Side-chain replacements in a nanobody against a Pseudoalteromonas protein

The target is a nuclear transport factor 2 family protein from Pseudoalteromonas.

Target sequence: MTEQERGASQVVDKLILAYNDRNIEAFLDLYAEDVAFYMYPQTLMFTGKKKLIERYGLMFKKTKCLKSTSLKRIIHGNIVIDHESSQVCFNDAGKVDKYSEFVTSYQIDDGKIRKVVFFK

Starting nanobody and first reference, numbered sequentially along the chain: QVQLVESGGGLVQPGRSLRLSCAASGYILRAFEVAWYRQAPGKQRELVASIFFFGYTEYADSVKGRFTISRDNGKNTVYLQMNSLKPEDTAVYYCNVDGKKYWGQGTQVTVSS

The predicted pose of the binder on its target:
């Protein structure tokens, strides 16, 4: 695993930690200003940190727990593909309201996430 | 181009139920906030219910306990189950995705004796 690959994987590790802590500042800092989010295969969802703040700021405010766990990871160059499980609590931190799994790819440029693609 | 199609409206008596559907083409609804709005004659369009990408739901005070928003990701469809309908629920109902400008034609709900 190259130094670039190790760095890219560490960015995604930090992202999961910030998400699980609902730490909006640490979370947002991991993204490039011009980040683009897509739904597979190529549907643009949004670009830029303004939309990112609106989307995840609300999520972090409305939830009582978030727990994302990386189940499998593929790392190649500046690309990280993560298979994650996710738990969300809405009203009580001790009661999970939603369970899901998904696959997400991340493109890491200069230590920042520049593109995200959601699969399933 | 995104197209939204609302359906399920009609004329019903007070106390009855209706289920509205919002189906989309060219757009994956589970990735976005989807909301139902309504507009009665001569009034501004008002928010009724929202479902967020992470599954959280919110409701206007006037419909809490009577209306339920839900999503079927397999059918790419969002629903509004409206129970215990009242005359003041009479309006054209619209679905909206991610707060964007595109609106469908809506579906008329009329609650009358």
């Amino acid at each position: 695993m190259t130094e670039q690959e190790r760095g890219a994987s560490q960015v995604v590790d930090k992202l999961i930690l910030a998400y699980n802590d609902r730490n909006i500042e640490a979370f947002l800092d991991l993204y490039a200003e011009d980040v683009a989010f897509y739904m597979y295969p190529q549907t643009l969802m949004f670009t830029g940190k303004k939309k990112l703040i609106e989307r995840y700021g609300l999520m972090f405010k409305k939830t009582k727990c978030l727990k994302s766990t990386s189940l499998k990871r593929i790392i190649h160059g500046n690309i990280v593909i993560d298979h994650e499980s996710s738990q969300v609590c809405f009203n009580d931190a001790g009661k999970v309201d939603k369970y899901s799994e998904f696959v997400t790819s991340y493109q890491i440029d200069d230590g920042k996430i520049r593109k995200v693609v959601f699969f399933k | 181009q995104v197209q939204l199609v609302e359906s399920g409206g009609g004329l019903v008596q007070p106390g009855r139920s209706l289920r509205l559907s919002c189906a989309a083409s060219g757009y994956i609804l589970r990735a976005f906030e989807v909301a139902w709005y309504r507009q009665a004659p001569g009034k501004q369009r008002e928010l009724v219910a929202s479902i967020f990408f992470f599954g959280y739901t919110e409701y206007a005070d006037s419909v809490k306990g009577r209306f339920t928003i839900s999503r079927d990701n397999g059918k790419n469809t969002v629903y509004l189950q409206m129970n215990s309908l009242k005359p003041e629920d009479t309006a054209v109902y619209y679905c909206n995705v991610d707060g964007k400008k595109y609106w469908g034609q809506g579906t008329q709900v009329t609650v009358s004796s």

All structures and changes in binding described here are computed predictions, and none has been checked by experiment.

What happens when the binder changes tyrosine 56 to isoleucine and aspartate 98 to proline? Tyr56, in CDR2, lies against target Lys62 and Phe90, while Asp98, in CDR3, has no lasting contact.

Result: The pair is predicted to impair binding severely and is dropped. The variant cannot be placed reliably on the target. Lost aromatic packing or a loop distorted by proline could be responsible.

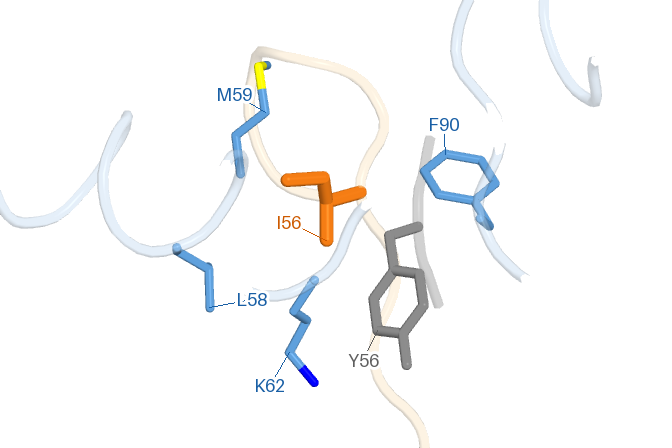
Tyrosine 56 to isoleucine near target Lys62 and Phe90, with the old side chain gray, the new one orange and target residues blue. Throughout, dashed lines are the polar contacts of just the one model drawn; the discussion ignores those that don't recur across predictions.

What about phenylalanine 32 to methionine with phenylalanine 53 to tyrosine? Binder Phe32, in CDR1, touches target Met45, and Phe53, in CDR2, rests on target Arg55, Tyr56 and Met59.

Result: The combination is predicted to be neutral, so the reference stands. The binder shifts, bringing its Met32 against target Glu54, Arg55 and Leu58, while its Tyr53 hydrogen bonds to the backbone of that arginine. Losses elsewhere, including the hydrogen bond from binder Ala31 to target Arg55, may offset these gains.

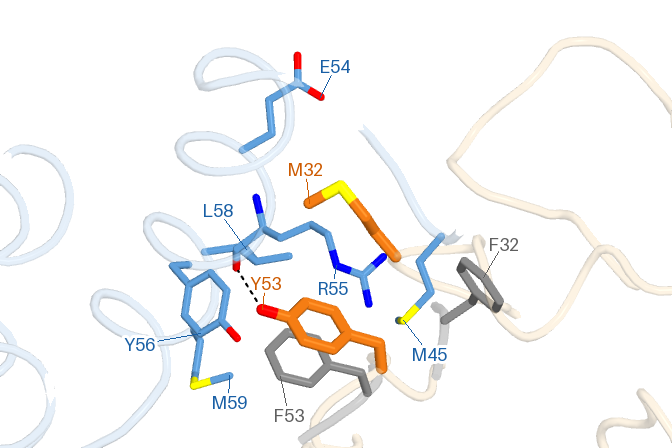
Phenylalanine 53 to tyrosine and phenylalanine 32 to methionine, with target Met45, Arg55 and Leu58.

How does changing arginine 30 to glutamate affect the binder? This CDR1 arginine leans on target Met39 and hydrogen bonds to the backbone of target Phe119.

Result: Predicted affinity is higher, and the variant becomes the reference. Glu30 has no persistent partner, so direct contacts do not explain the gain. One possibility is that removing a positive charge near target Lys120 eases repulsion.

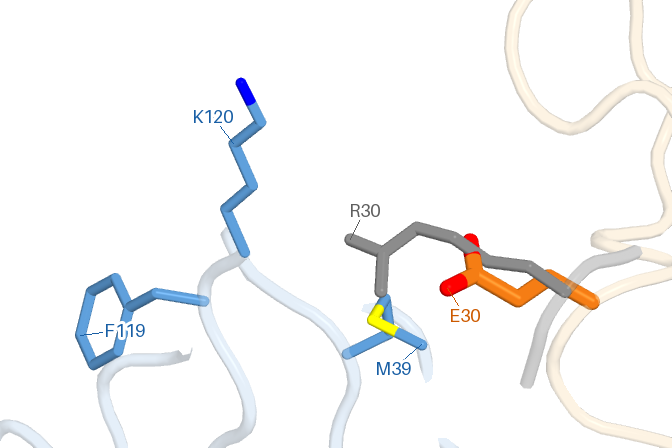
Arginine 30 to glutamate, with target Met39, Phe119 and Lys120.

What follows from phenylalanine 54 to tryptophan together with glycine 99 to aspartate? Binder Phe54, in CDR2, sits against target Met59, Lys62 and Thr63, where a helix gives way to a loop. Gly99, in CDR3, has no regular contact.

Result: The pair is expected to help, and both replacements enter the reference. Trp54 keeps the old partners and also reaches target Leu58 and Phe90, while Asp99 finds no steady partner. The larger ring probably covers this largely hydrophobic patch better, although this variant cannot separate the two replacements.

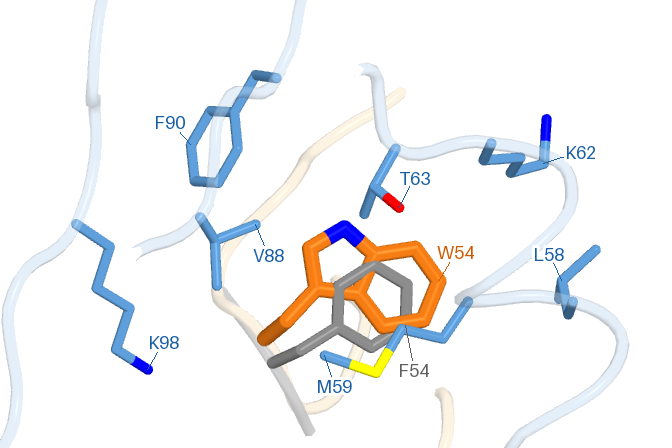
Phenylalanine 54 to tryptophan, with target Leu58, Met59, Lys62, Thr63 and Phe90.

How does the binder respond to glycine 55 to tyrosine and tyrosine 56 to methionine? Its Gly55 only grazes target Phe90 and Lys98, and its Tyr56 rests on that same phenylalanine.

Result: The predicted effect is negative, and neither is kept. Tyr55 lies along target Lys98 and Met56 still meets target Phe90, but binder Phe32 loses a contact with target Phe46. CDR2 may need the flexibility of glycine at 55, a ring at 56, or both.

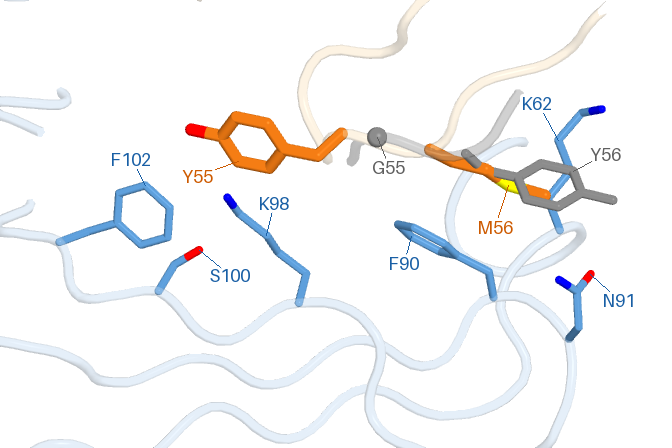
Tyrosine 56 to methionine and glycine 55 to tyrosine, with target Lys62, Phe90 and Lys98.

What do added hydroxyls do, in phenylalanine 32 to tyrosine and phenylalanine 52 to tyrosine? In the reference, binder Phe32 touches target Phe46 and Arg55, and binder Phe52, in CDR2, touches target Leu58 and Lys62.

Result: Predicted affinity is about the same, and the reference is unchanged. Tyr32 trades its packing for a hydrogen bond to the backbone of target Met45, apparently an even exchange. Tyr52 keeps the partners that phenylalanine had.

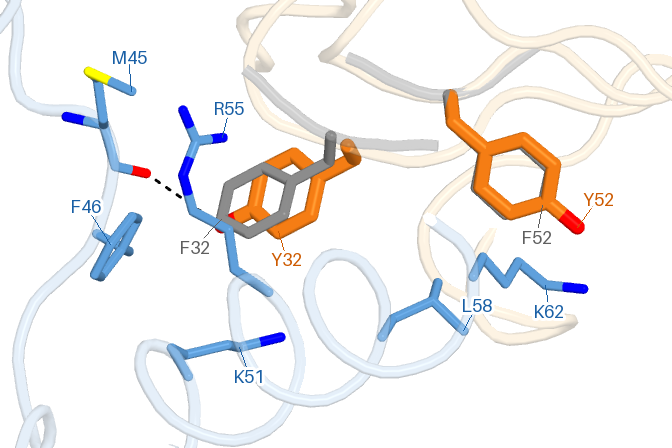
Phenylalanines 32 and 52 to tyrosine, with target Met45, Phe46, Leu58 and Lys62.

What is the effect of phenylalanine 53 to glutamate? The binder's ring lies across target Arg55, Tyr56 and Met59.

Result: This replacement is predicted to be strongly deleterious and is discarded. Glu53 forms a salt bridge with target Arg55 and a backbone hydrogen bond with target Lys98, but no longer reaches target Tyr56 or Met59. With this long, flexible side chain, the polar contacts seemingly fail to repay the lost packing.

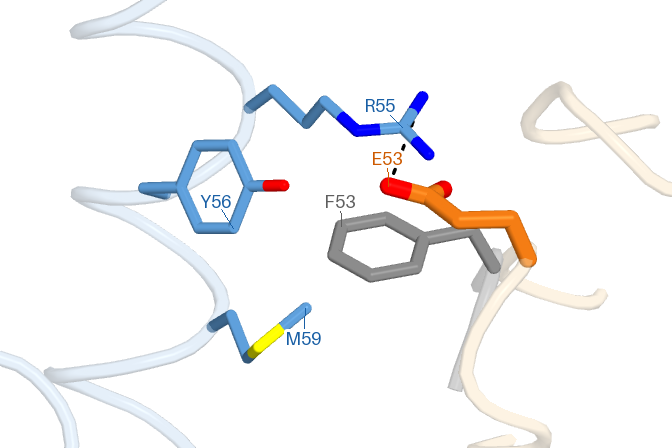
Phenylalanine 53 to glutamate, with target Arg55, Tyr56 and Met59.

What comes of glutamate 30 to tyrosine plus phenylalanine 53 to leucine? Binder Glu30 just brushes target Met39 and Lys120, while binder Phe53 contacts target Arg55, Tyr56 and Met59.

Result: Predicted affinity is much lower, so the reference stays. Tyr30 settles against target Met39 and Lys120, but Leu53 makes only glancing contacts, and binder Ala31 loses its hydrogen bond to target Arg55. Leucine may give up the ring's packing without offering anything to that arginine, though the tyrosine could share the blame.

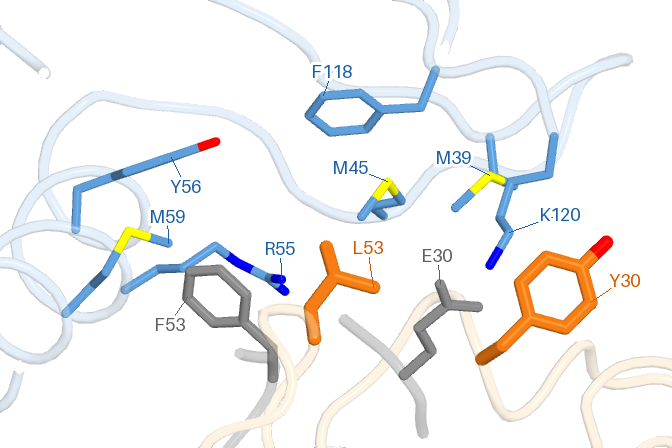
Phenylalanine 53 to leucine and glutamate 30 to tyrosine, with target Met39, Arg55 and Lys120.

How does tryptophan 54 to asparagine fare? The binder's indole ring spans target Leu58, Met59, Lys62, Thr63 and Phe90.

Result: The change is expected to hurt badly and is not kept. No dependable binding arrangement emerges. A small polar amide presumably cannot replace the broad nonpolar face that anchors the loop here.

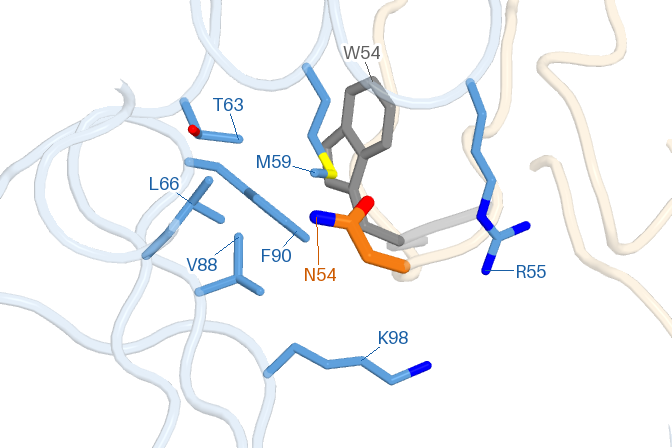
Tryptophan 54 to asparagine, with target Met59, Thr63 and Phe90.

What about phenylalanine 53 to aspartate? Binder Phe53 still rests on target Arg55, Tyr56 and Met59.

Result: The replacement is predicted to improve binding and joins the reference. Asp53 forms a salt bridge with target Arg55, and the binder shifts. Its Ala31 moves from target Arg55 to Met39, and its Phe32 leaves target Phe46 for Thr43 and Met45. Glutamate also bridges to the arginine, so charge alone cannot explain the gain. The shorter aspartate may hold that charge in a way that lets neighboring residues fit better.

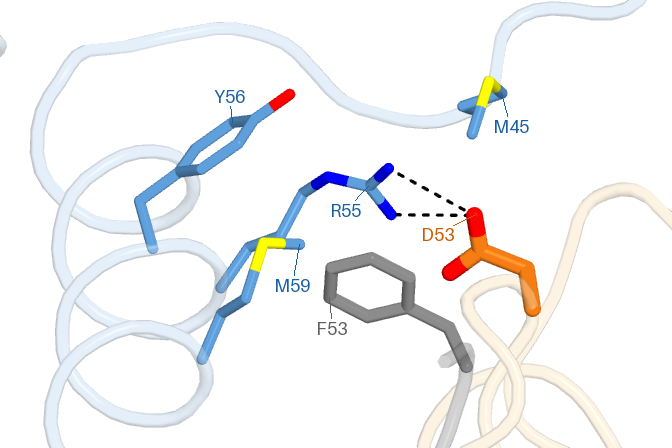
Phenylalanine 53 to aspartate, with target Met45, Arg55, Tyr56 and Met59.

What happens with isoleucine 28 to tyrosine and phenylalanine 52 to tryptophan? Binder Ile28, in CDR1, skims target Met39 and Thr43, and binder Phe52 leans on target Leu58.

Result: The pair is predicted to impair binding and is set aside. Tyr28 hardly reaches target Thr43, and Trp52 still meets only target Leu58. Binder Asp53 gains a backbone hydrogen bond to target Lys98, so the contacts leave the decline unexplained.

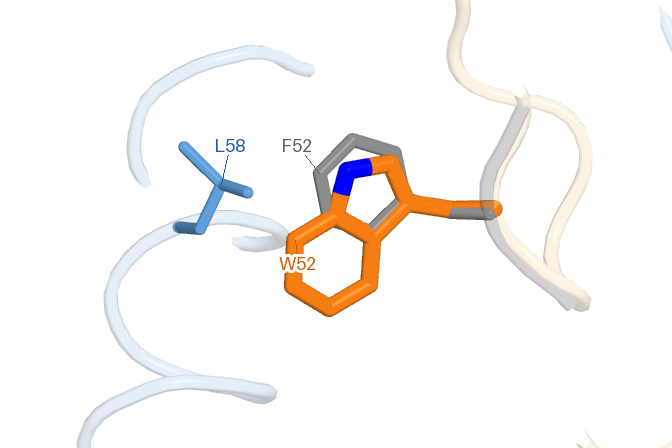
Phenylalanine 52 to tryptophan, with target Leu58.

How does the binder take tryptophan 54 to valine? Its Trp54 now covers target Leu58, Met59 and Phe90 and makes a backbone hydrogen bond to target Lys98.

Result: The predicted effect is strongly negative, and tryptophan stays. The binder docks differently, with Val54 against target Met45, Tyr56 and Phe118. Valine is hydrophobic but probably too small to hold the original patch.

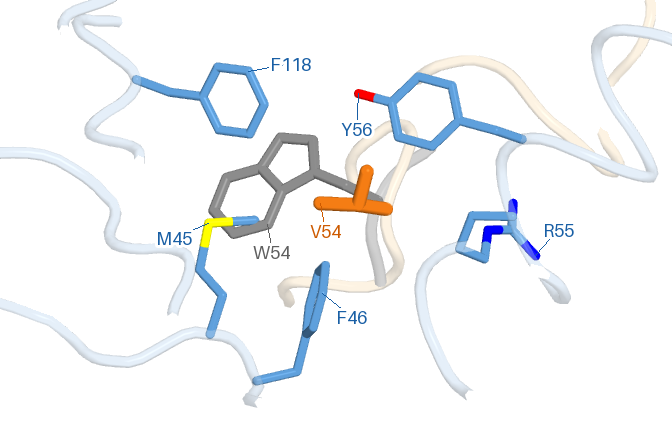
Tryptophan 54 to valine, with the old binder superimposed on the new pose beside target Met45, Tyr56 and Phe118.

What does glutamate 30 to serine do? In the current reference, binder Glu30 lies against target Met39.

Result: The replacement is predicted to be neutral, and glutamate remains. Ser30 makes only faint contact with that methionine. This suggests that the earlier gain at this position owes more to removing arginine than to adding a negative charge.

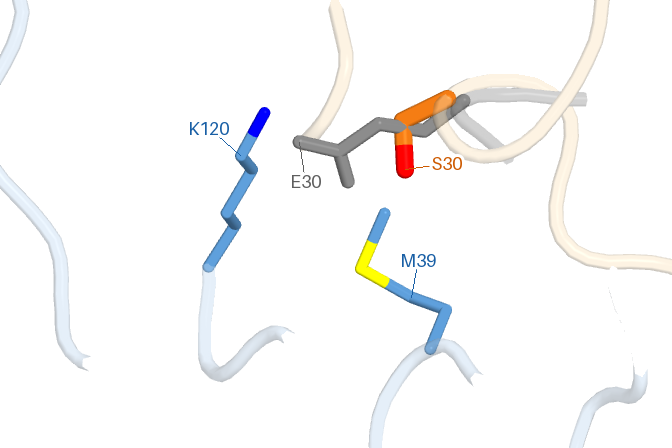
Glutamate 30 to serine, with target Met39 and Lys120.

What follows from glutamate 30 to arginine combined with tryptophan 54 to asparagine? Binder Glu30 touches target Met39, and binder Trp54 engages target Leu58, Met59, Phe90 and Lys98.

Result: Predicted affinity is far lower, and both are rejected. The variant has no trustworthy placement on the target. Each incoming residue is disfavored in an earlier single comparison, so both may contribute.

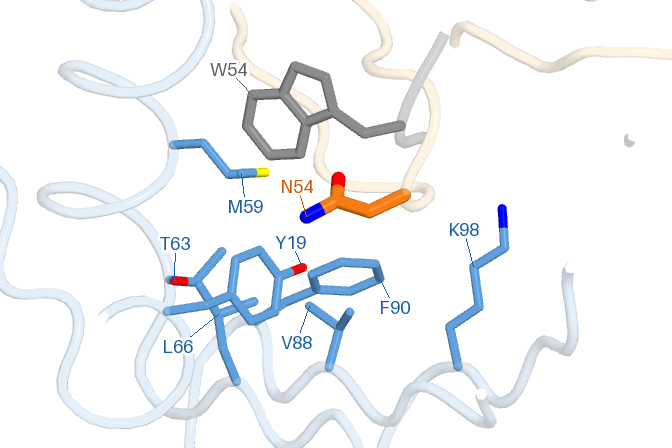
Tryptophan 54 to asparagine, with target Met59, Phe90 and Lys98.

What is the effect of tryptophan 54 to phenylalanine with tyrosine 56 to phenylalanine? Binder Trp54 lies over target Leu58, Met59 and Phe90, and binder Tyr56 meets target Lys62 and Phe90.

Result: Together they are expected to hurt considerably, so the reference holds. Phe54 retains the tryptophan's partners and adds target Thr63, while Phe56 retains those of the tyrosine. The contacts do not account for the drop, though a smaller ring can touch the same residues while burying less surface.

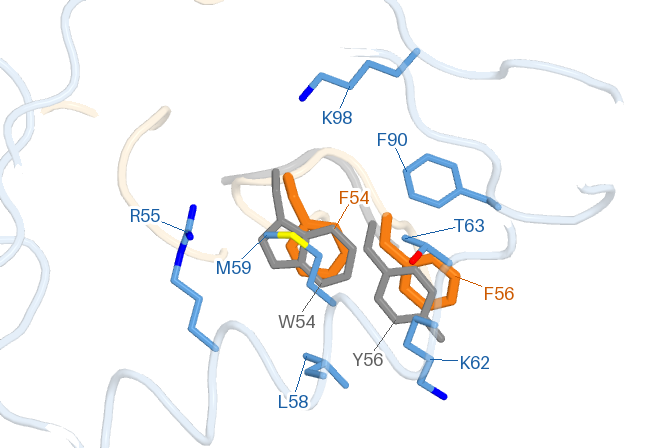
Tryptophan 54 and tyrosine 56 to phenylalanine, with target Leu58, Met59, Lys62 and Phe90.

How does tyrosine 56 to phenylalanine fare alone? The binder's tyrosine rests on target Lys62 and Phe90.

Result: Little change in binding is predicted, and Tyr56 is retained. Phe56 makes the same contacts, so the hydroxyl appears dispensable. This points to position 54 as the main source of the preceding variant's loss.

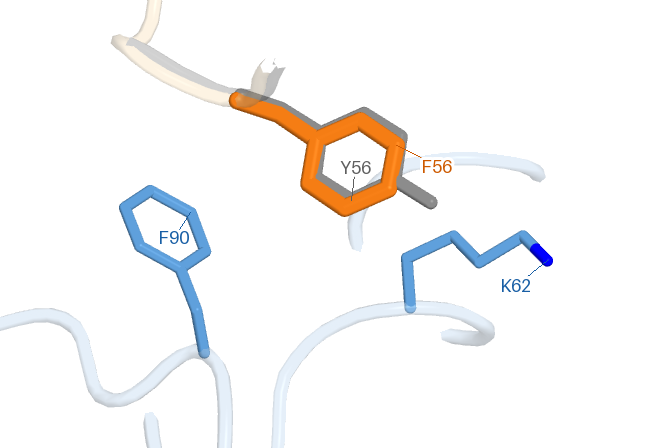
Tyrosine 56 to phenylalanine, with target Lys62 and Phe90.

What comes of aspartate 99 to serine? In this reference, binder Asp99 forms a salt bridge with Lys51 on a target helix.

Result: The predicted effect is neutral, and aspartate stays. Ser99 has no stable contact, so the bridge seems to add little, perhaps because water competes for both charges. That favors Trp54 as the source of the gain when it and Asp99 arrive together.

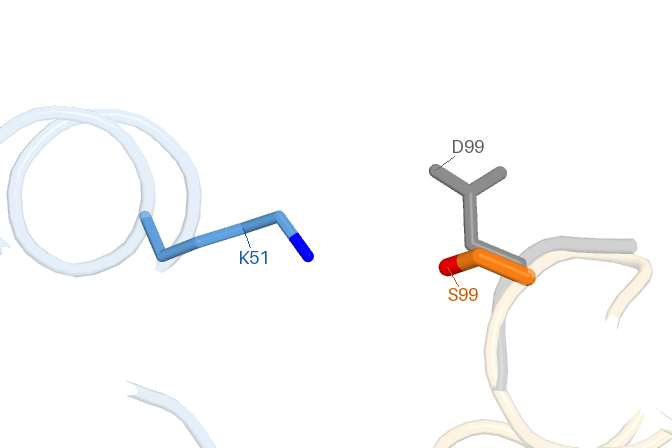
Aspartate 99 to serine, with target Lys51.

The best design overall carries arginine 30 to glutamate, phenylalanine 53 to aspartate, phenylalanine 54 to tryptophan and glycine 99 to aspartate. Its predicted binding is far better than that of the starting nanobody, and its interface is modelled with moderate confidence.

Final sequence: QVQLVESGGGLVQPGRSLRLSCAASGYILEAFEVAWYRQAPGKQRELVASIFDWGYTEYADSVKGRFTISRDNGKNTVYLQMNSLKPEDTAVYYCNVDDKKYWGQGTQVTVSS

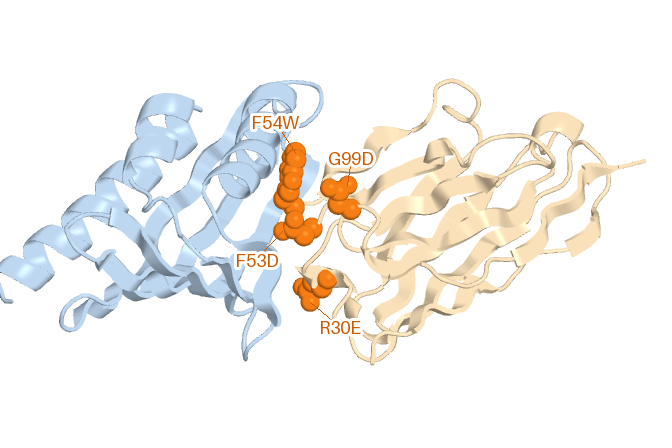
The whole final complex, with the target pale blue, the binder pale orange and side chains that differ from the start as orange spheres.

Against this target, the predictions favor an interface carried by the binder's CDR2. Position 54 does best with tryptophan spread over target Leu58, Met59 and Phe90, and position 53 with a short aspartate paired to target Arg55. Position 56 accepts either tyrosine or phenylalanine against target Lys62 and Phe90. Binder Phe52 adds packing on target Leu58, as does binder Phe32 on the target strand from Thr43 to Met45. Positions 30 and 99 are more forgiving, each taking an acidic residue or serine.

The predictions disfavor smaller side chains at binder position 54, glutamate at 53 and arginine at 30. Leucine at 53, nonaromatic residues at 56, proline at 98 and extra bulk at 28, 52 or 55 also call for caution, although that evidence comes only from paired replacements.